# Changing a minibinder against a sigma factor domain

The target is an RNA polymerase sigma factor 70 region 4 type 2 domain-containing protein from Sphingobacteriales.

Target sequence: MNYKSSSDKELLGYLKEGSQEAFTEIYNRYWKQMLAIAYTFSKDKSVSQDIVQEIFAKLWARQAELNIEYLNTYLGSAVRFSVFKLIYKQKRRLEIESQNVADELSTLTEEQIDTRFIQEYINKVVEDLPENCRMVFNYSRNYGLSTTEISMELGISKKTVEGYLTKGLKIIRLNLKNAMNLFLF

Starting minibinder: MEEEIIDNALKIHEISNQINRVKKKYKGGDPEDKEKFIKEKERLEKELVEALAKLKRLMILRALKEFEEDQ

Computed backbone of the complex, before any changes:
């Protein structure tokens, strides 16, 4: 059966019934875009192919278990998280399993996915900040302390706190600029 | 435009942290705390939705600009 005219929602329905033809059509619709995103950040053709292949293998293997509401959002987010995991693994050890992320993505709204991705990305960049920058940023953003309060807590001048905040934000902004394409899907 | 997108991503991160702090602050069953929790959480969630909408609008504008400059 030719599914080229079917909507993504219809294809997901057929996929849950075990249709290999629906799976093939989903693959054909999305593999190039997913590969392009993966390659933009990995710069490695083999790694990019592995990321895309793994996502589709999980989709096929778990088709009956996954309740995907928006196919393009699910696949785009899966690629973004896989690329994020790759980038972060090169810098430090990842603590989140890929399987757990995929399960969570299948039930989330687009707003929840976007918020979670942004939150997790910035948090990982913060973890890589120089220690003083990380400490001051966490007091400011996670605990809501003013620069005066941070100055009193750490026993350093307010000007020094501002310097650490400026340095930390500069690093965070550079990382966001370099990862901006991850927000486009 | 890139600076606005970055600013908005940082704003979304901050609002998400504020929501988490509100959840931790009011996790008891006290009726007075429950109403304060609901009111503050609703305000923050409204701000989050607005920031996400602005981020998506800025990303659309960036994509359109790139399309127009592609040639």
């Amino acid at each position: 059966m030719n599914y080229k005219s079917s909507s993504d929602k219809e294809l997901l329905g057929y996929l849950k019934e075990g249709s290999q033809e629906a799976f093939t059509e989903i693959y054909n619709r999305y593999w190039k875009q997913m590969l392009a995103i993966a390659y933009t950040f990995s710069k490695d053709k083999s790694v990019s192919q592995d990321i895309v292949q793994e996502i589709f293998a999980k989709l096929w293997a778990r088709q009956a278990e996954l309740n995907i509401e928006y196919l393009n959002t699910y696949l785009g987010s899966a690629v973004r998280f896989s690329v994020f995991k790759l980038i972060y693994k090169q810098k430090r050890r990842l603590e989140i399993e890929s399987q757990n992320v995929a399960d969570e993505l299948s039930t989330l709204t687009e707003e929840q996915i976007d918020t979670r991705f942004i939150q997790e990305y910035i948090n990982k960049v913060v973890e890589d900040l120089p220690e003083n920058c990380r400490m001051v940023f966490n007091y400011s953003r996670n605990y809501g302390l003013s620069t005066t309060e941070i100055s009193m807590e750490l026993g350093i001048s307010k000007k020094t706190v501002e310097g650490y905040l400026t340095k930390g934000l500069k690093i965070i902004r550079l990382n966001l600029k370099n990862a901006m394409n991850l927000f486009l899907f | 435009m890139e600076e606005e997108i970055i600013d908005n991503a940082l704003k979304i991160h901050e609002i998400s942290n504020q929501i988490n702090r509100v959840k931790k602050k009011y996790k008891g069953g006290d009726p007075e705390d429950k109403e304060k929790f609901i009111k503050e959480k609703e305000r923050l969630e409204k701000e989050l939705v607005e920031a996400l909408a602005k981020l998506k609008r800025l990303m659309i504008l960036r994509a359109l600009k790139e399309f127009e400059e592609d040639q």

Nothing here is measured in a lab: the structures and the verdict on each change are all computed predictions.

## Step 1: Met59Arg/Phe67Tyr

Met59Arg/Phe67Tyr comes out far ahead of the starting design in the prediction and becomes the reference. On the binder's second helix, Met59 offers only nonpolar contact with target Phe183 and Leu184. Arginine still lies against Leu184, but also hydrogen-bonds to the Phe183 backbone and forms a salt bridge with target Asp114, which binder Lys56 gives up. That mixed chemistry plausibly outweighs the nearby positive charge of target Arg80.

Tyr67 reaches target Ser7, where phenylalanine had no lasting contact, and binder Ala63 meets target Tyr70. Either change could contribute to the gain.

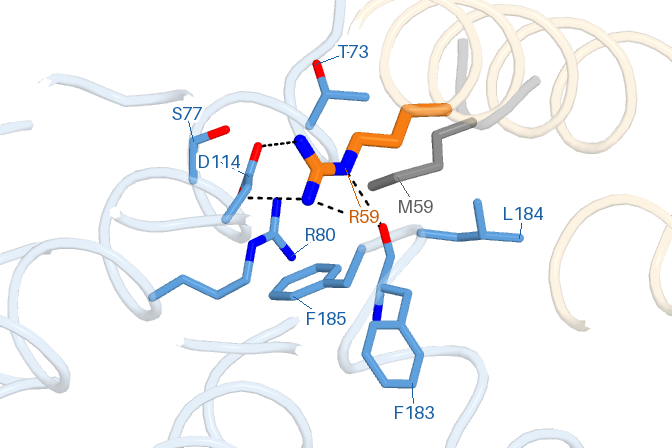
Met59Arg near target Arg80, Asp114, Phe183 and Leu184, with the old binder laid onto the new pose, the old side chain gray, the new one orange and target residues blue. In every panel, a dashed line is a polar contact in that particular model; the text goes by what most predictions agree on, which may be fewer bonds.

## Step 2: Arg21Val/Arg59Gln

With Arg21Val/Arg59Gln, the prediction falls far behind the reference. Arg21, on the binder's first helix, hydrogen-bonds to the backbone of target Arg141 and rests against Tyr143 and Gly144; the short valine only grazes that region. Gln59 touches target Leu184 and Phe185 but loses both the salt bridge and the backbone hydrogen bond. The binder also settles differently, and with polar links gone from both helices, neither change can be singled out.

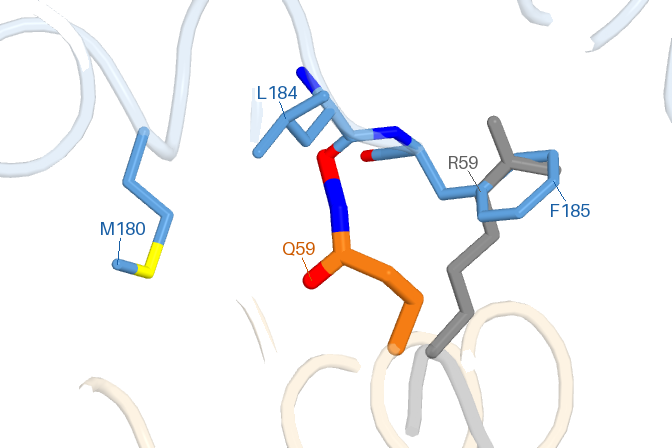
Arg59Gln near target Met180, Leu184 and Phe185, with the old binder laid onto the new pose.

## Step 3: Arg59Asn/Arg62Met

Arg59Asn/Arg62Met also lands far behind in the prediction. Asn59 keeps the hydrogen bond to the target's Phe183 backbone but has no charge to offer Asp114, which pairs with binder Lys56 again. Along the same helix, Arg62 hydrogen-bonds to target Asn181 and touches Leu184, whereas methionine lies against Met180 as the binder repositions. Keeping the backbone bond at 59 is apparently not enough in this combination.

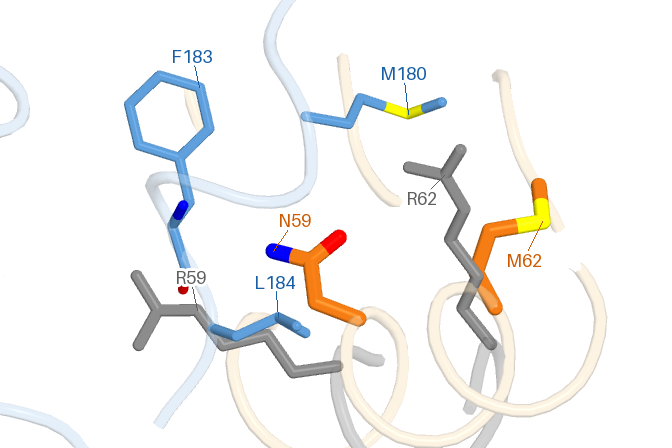
Arg59Asn/Arg62Met near target Met180, Phe183 and Leu184, with the old binder laid onto the new pose.

## Step 4: Leu10Lys/Arg59Glu

Leu10Lys/Arg59Glu ends up far behind, and the prediction cannot place the binder reliably. In the reference, Leu10 on the first helix sits against target Leu169, Arg173 and Leu176. Lysine would bring a positive charge into that largely nonpolar patch, beside an arginine, while Glu59 would face target Asp114 with a like charge. Either could explain the result.

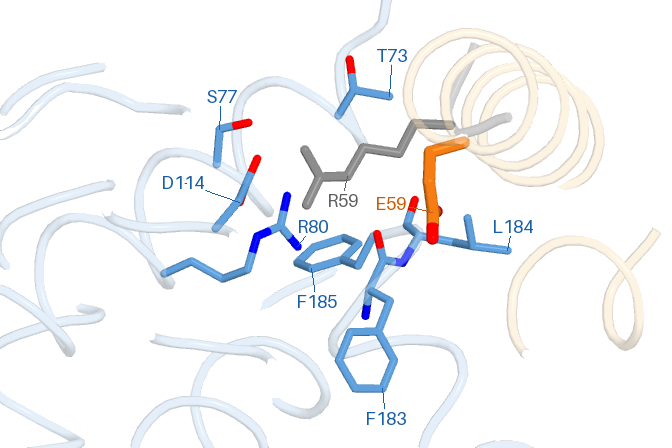
Arg59Glu laid onto the reference pose, near target Arg80, Asp114, Phe183 and Leu184.

## Step 5: Arg21Glu/Arg62Glu

The prediction puts Arg21Glu/Arg62Glu about level with the reference, which stays in place. The glutamates lose the hydrogen bonds to the target's Arg141 backbone and Asn181, but Glu21 still touches Tyr143 and Glu62 still touches Leu184. Binder Asn17 gains contact with target Asn142. Since both charges can be reversed, these arginines look dispensable, which points toward position 59 as the larger problem in steps 2 and 3.

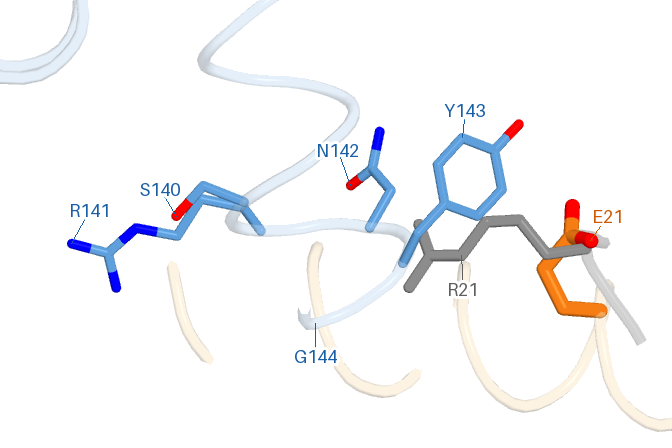
Arg21Glu beside the target stretch from Ser140 to Gly144.

## Step 6: Glu3Ile/Leu58Gln

Glu3Ile/Leu58Gln comes out behind in the prediction. Near the binder's N-terminus, Glu3 forms a salt bridge with target Arg173; isoleucine cannot, and finds no other lasting partner. Position 58, on the second helix, only brushes target Leu184 as either leucine or glutamine. The missing charge pair is the likelier cause, though binder Ala63 also leaves target Tyr70.

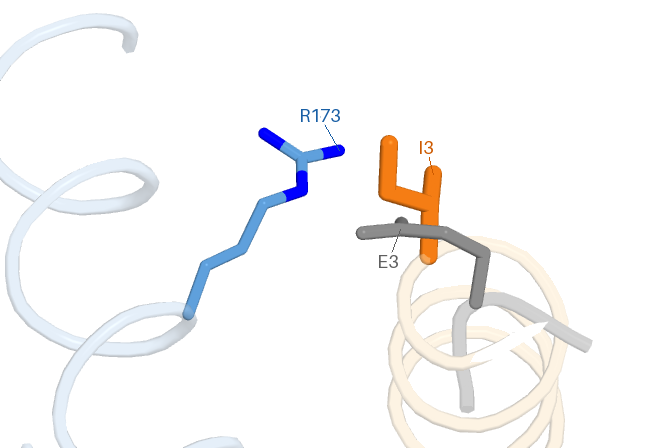
Glu3Ile and target Arg173.

## Step 7: Ala9Arg/Arg62Val

Ala9Arg/Arg62Val drops far behind, with no dependable arrangement predicted for the complex. Ala9, on the binder's first helix, lightly touches target Ile118, Ile122 and Leu176, a nonpolar surface where arginine's charge would probably be hard to accommodate. Val62 cannot hydrogen-bond to target Asn181 and is a poorer helix former, so it may share the blame, although losing that bond is tolerated in step 5.

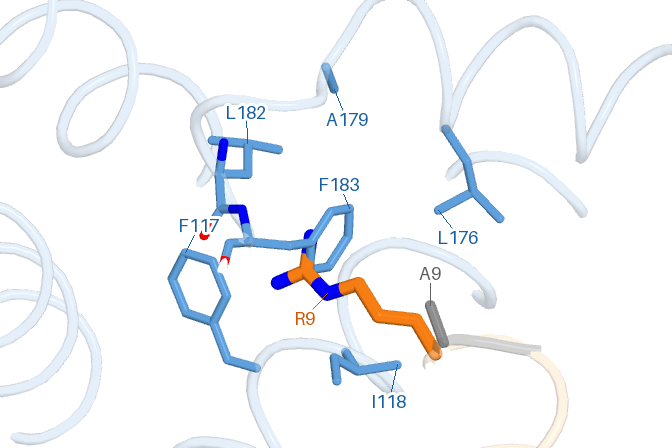
Ala9Arg laid onto the reference pose, near target Ile118, Leu176 and Phe183.

## Step 8: Leu10Ala/Arg62Glu

For Leu10Ala/Arg62Glu, the prediction is again far behind and the binder's placement uncertain. Glu62 is part of the level result in step 5, so suspicion falls mainly on Ala10. A methyl group would leave much of leucine's space against target Leu169, Arg173 and Leu176 empty. The site seems to need nonpolar bulk as well as an absence of charge.

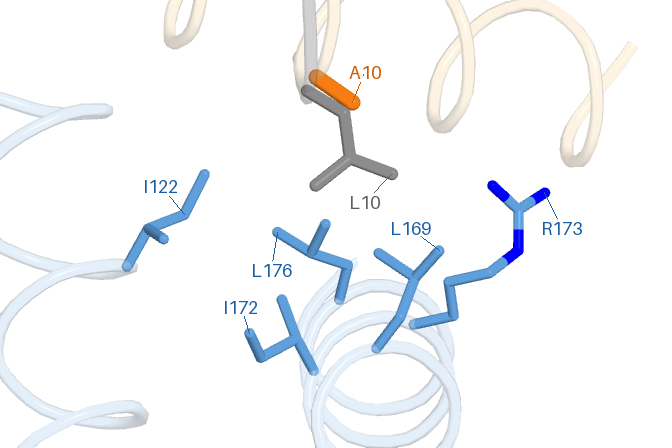
Leu10Ala laid onto the reference pose, near target Leu169, Arg173 and Leu176.

## Step 9: Leu10Phe/Leu48Arg

Leu10Phe/Leu48Arg trails the reference by a wide margin in the prediction. Phe10 keeps target Leu169 and Leu176 but trades Arg173 for Ile172. On the second helix, Arg48 touches target Thr115 just as leucine does, and binder Lys56 gains a salt bridge with target Glu110. These contacts do not explain so large a drop. A rigid ring may fit less well than leucine, but Arg48 could equally be responsible.

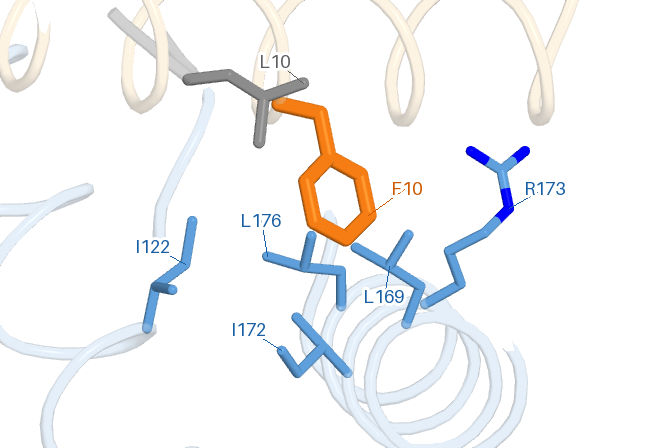
Leu10Phe among target Ile122, Leu169, Ile172, Arg173 and Leu176.

## Step 10: Ile6Arg/Leu58Ile

Ile6Arg/Leu58Ile comes out far behind, and the prediction offers no trustworthy complex. Ile6, on the binder's first helix, nestles among target Arg173, Leu176, Lys177 and Met180. Arginine would replace a compact nonpolar group with a long, positive one between basic residues. That seems more disruptive than the conservative swap at 58, a position on the fringe of the interface.

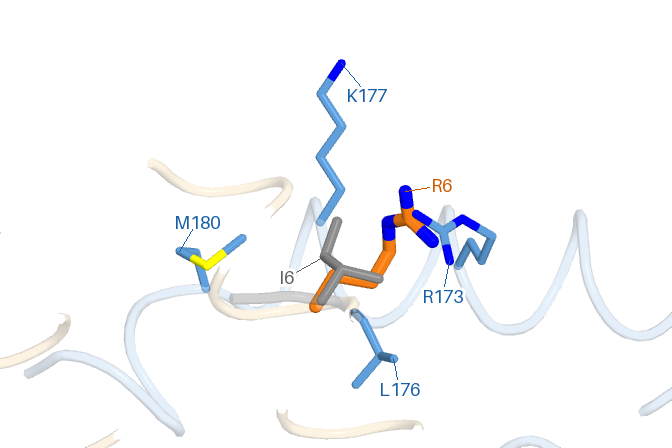
Ile6Arg laid onto the reference pose, near target Arg173, Leu176, Lys177 and Met180.

## Step 11: Glu3Lys/Arg62Leu

The prediction places Glu3Lys/Arg62Leu behind the reference. Lys3 loses the salt bridge with target Arg173 and makes no consistent contact in its place. Leu62 stays against target Leu184 without the Asn181 hydrogen bond, much like Glu62 in step 5. Read alongside step 6, this suggests that the acid at binder position 3 is worth keeping.

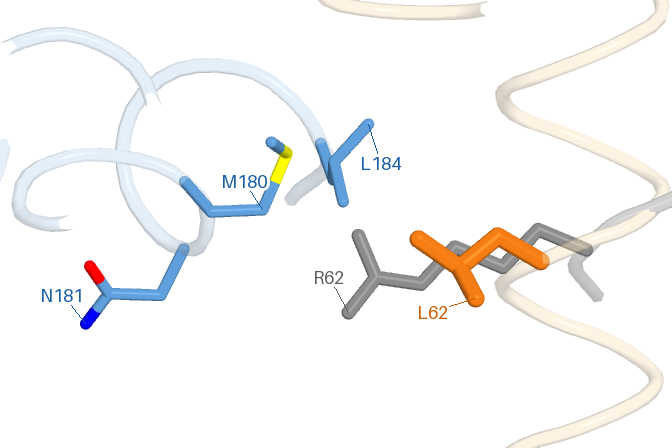
Arg62Leu near target Met180, Asn181 and Leu184.

## Step 12: Glu2Trp/Ser16Asn

Glu2Trp/Ser16Asn, both on the binder's first helix, finishes behind in the prediction. Trp2 touches target Met180, as glutamate does. Where Ser16 simply rests against target Gln119, asparagine hydrogen-bonds to it and also reaches Thr115. However, binder Ile6 loses target Met180, and binder Ala63 loses target Tyr70. The new hydrogen bond may not make up for the packing lost elsewhere.

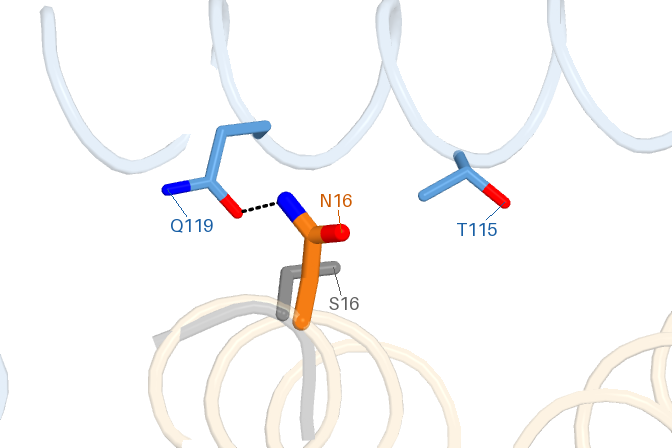
Ser16Asn beside target Thr115 and Gln119.

## Step 13: Leu52Met/Arg59Met

Leu52Met/Arg59Met comes out behind in the prediction. On the second helix, Met52 exchanges leucine's contact with target Glu111 for Asp114 and Ile118, and binder Leu55 also meets Ile118. Met59, the starting residue, lies against target Phe183, Leu184 and Phe185 but makes neither of arginine's polar links. Binder Ile5 and Ala63 lose contacts too. The result fits the idea that nonpolar contact alone is second best at 59.

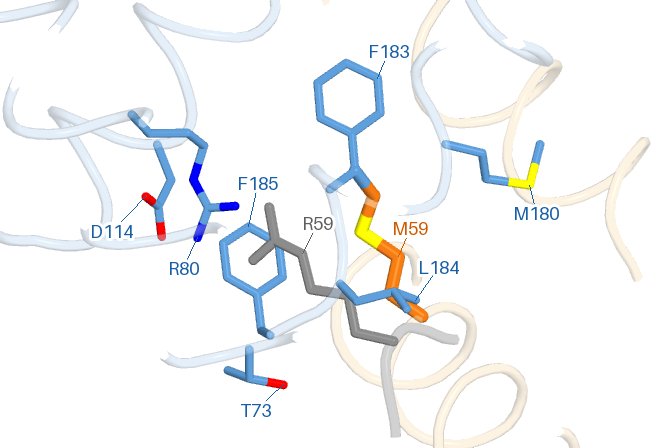
Arg59Met near target Asp114, Phe183, Leu184 and Phe185, with the old binder laid onto the new pose.

## Step 14: Arg59Gly/Leu64Met

With Arg59Gly/Leu64Met, the design slips behind in the prediction. Glycine removes the side chain that links target Asp114 and Phe183, leaving only glancing contact with Asn72 and Leu184. Further along the helix, Met64 fails to keep leucine's contact with target Tyr70, and binder Ala63 loses it too. Binder Leu55 picks up target Leu184. The contacts do not show why this pair costs less than those containing Gln59 or Asn59.

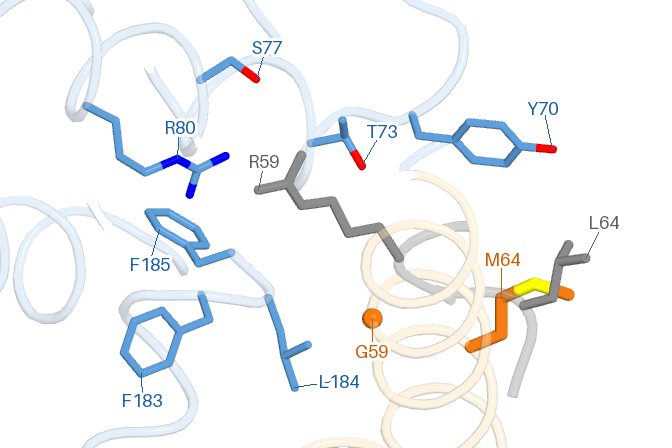
Arg59Gly/Leu64Met near target Tyr70, Arg80, Phe183 and Leu184, with the old binder laid onto the new pose.

## Step 15: Ile6Met/Ile12Phe

Ile6Met/Ile12Phe falls far behind, and the prediction leaves the binder's position unresolved. Both changes keep the first helix nonpolar, so shape is the likely issue. Flexible methionine may not reproduce Ile6's fit against target Leu176 and Met180, while phenylalanine may be too bulky where Ile12 meets target Thr115 and Ile118. The two possibilities cannot be separated here.

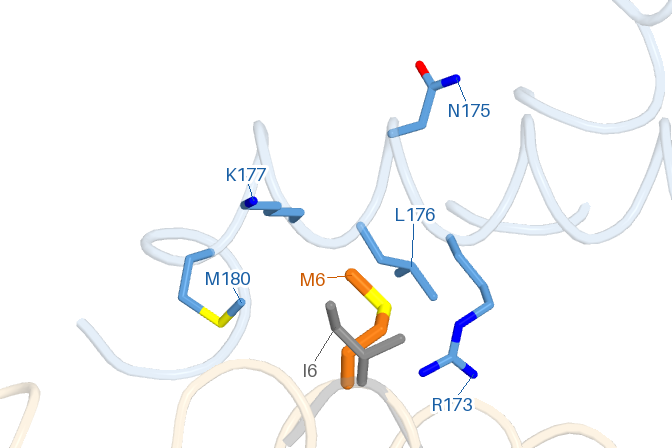
Ile6Met laid onto the reference pose, near target Arg173, Leu176, Lys177 and Met180.

## Step 16: Leu58Tyr/Glu69Lys

Leu58Tyr/Glu69Lys comes out ahead in the prediction and becomes the reference. Local contacts do not explain it: Tyr58 only skims target Leu184, like leucine, and position 69, near the binder's C-terminus, has no regular partner before or after. Elsewhere, binder Glu2 forms a salt bridge with target Lys177, binder Ala9 closes onto target Leu176, and binder Arg62 lies closer against target Asn181, while Ala63 leaves target Tyr70. The benefit may be indirect, through how the helices sit.

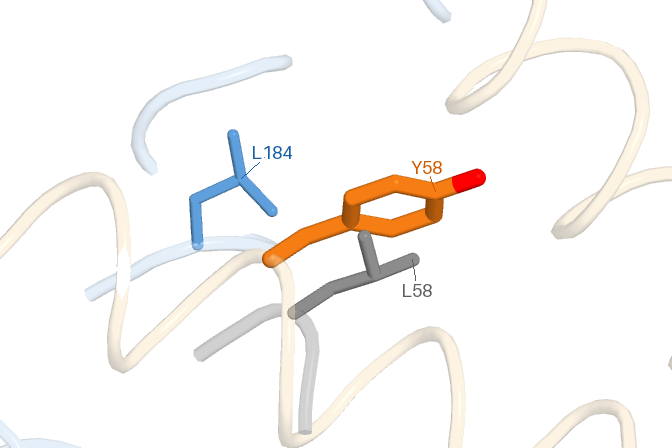
Leu58Tyr and target Leu184.

## Step 17: Ala9Leu/Leu64Glu

Ala9Leu/Leu64Glu moves ahead of that reference in the prediction and replaces it. Binder Ala9 rests on target Leu176, while leucine also reaches Ile118 and Phe183. Leucine presumably suits this nonpolar hollow in a way that the charged arginine of step 7 does not.

Leu64 has no persistent contact in the preceding reference, but Glu64 both lies against target Tyr70 and hydrogen-bonds to it. Either change could account for the advance, which comes despite losses that include the salt bridge from binder Glu2 to target Lys177.

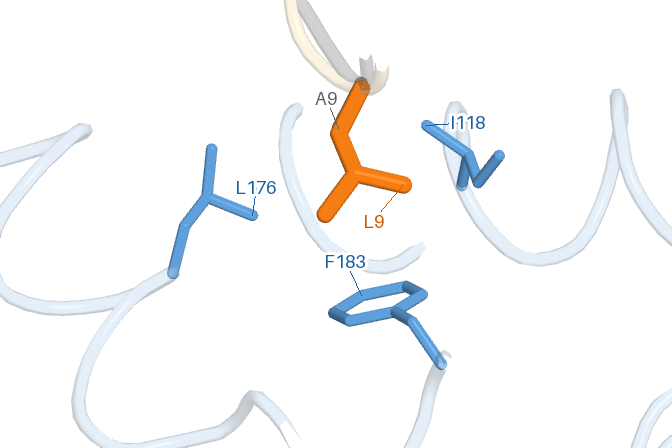
Ala9Leu among target Ile118, Leu176 and Phe183.

## Step 18: Arg62Tyr/Ala63Gly

Arg62Tyr/Ala63Gly draws roughly even in the prediction and is not carried forward. Tyr62 reproduces arginine's hydrogen bond to target Asn181 and its contact with Leu184. Ala63 touches target Tyr70 in the current reference, but glycine only grazes Asn72, and binder Glu64 also lets go of Tyr70. In exchange, binder Arg59 gains a backbone hydrogen bond with target Asn72, and binder Tyr67 engages target Ser5 and Ser6. The gains and losses appear to cancel.

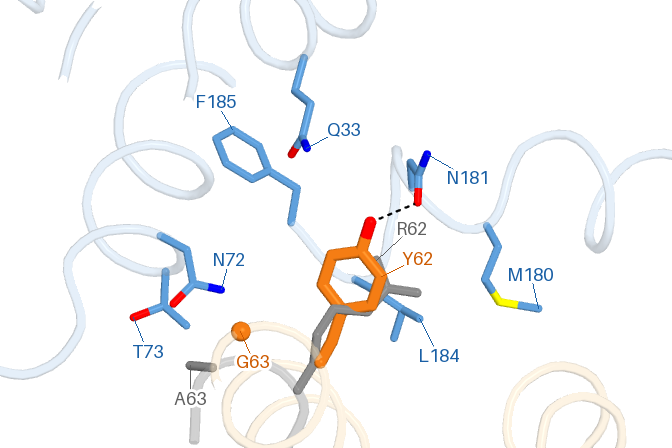
Arg62Tyr/Ala63Gly near target Asn72, Asn181 and Leu184.

## The resulting design

The best design is the reference from step 17, carrying Ala9Leu/Leu58Tyr/Met59Arg/Leu64Glu/Phe67Tyr/Glu69Lys. It comes out far ahead of the start in the prediction, with a confidently modelled interface.

Final sequence: MEEEIIDNLLKIHEISNQINRVKKKYKGGDPEDKEKFIKEKERLEKELVEALAKLKRYRILRAEKEYEKDQ

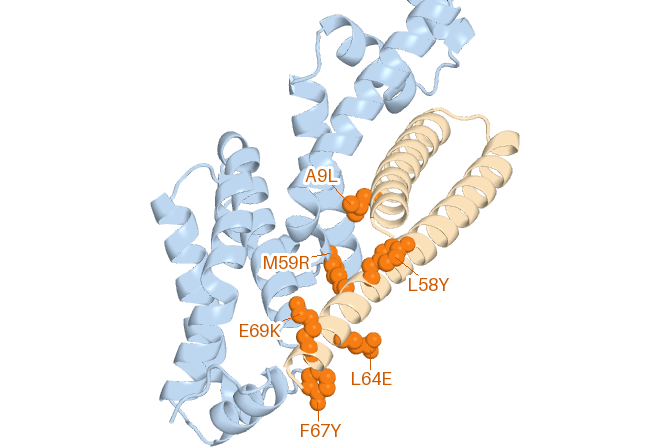
The whole final complex, with the target pale blue, the binder pale orange and side chains that differ from the start as orange spheres.

## What this target wants from a binder

The predictions favor a first helix with well-fitted aliphatic side chains: Ile6, Leu9, Leu10 and Ile12, covering target Ile118, Leu169, Leu176, Met180 and Phe183. Designs with a positive charge at 6, 9 or 10 all fall far behind, as do those with alanine or phenylalanine at 10 or with Met6 and Phe12 together.

Beside that core, they favor an acid at binder position 3 to pair with target Arg173. Binder Asp7 also meets Arg173, and binder His13 and Asn17 hydrogen-bond to target Gln119, though these positions are never varied.

On the second helix, the predictions favor arginine at 59, long enough to lie against target Leu184 while reaching Asp114 and the Phe183 backbone. Every design that replaces it comes out behind. Glu64, hydrogen-bonded to target Tyr70, and Tyr67, now against target Lys9, extend the interface. Binder positions 21 and 62 look more forgiving, and Tyr58 and Lys69 help as a pair without a clear direct role. Because every change comes with a partner, these preferences remain inferences, firmest where several steps agree.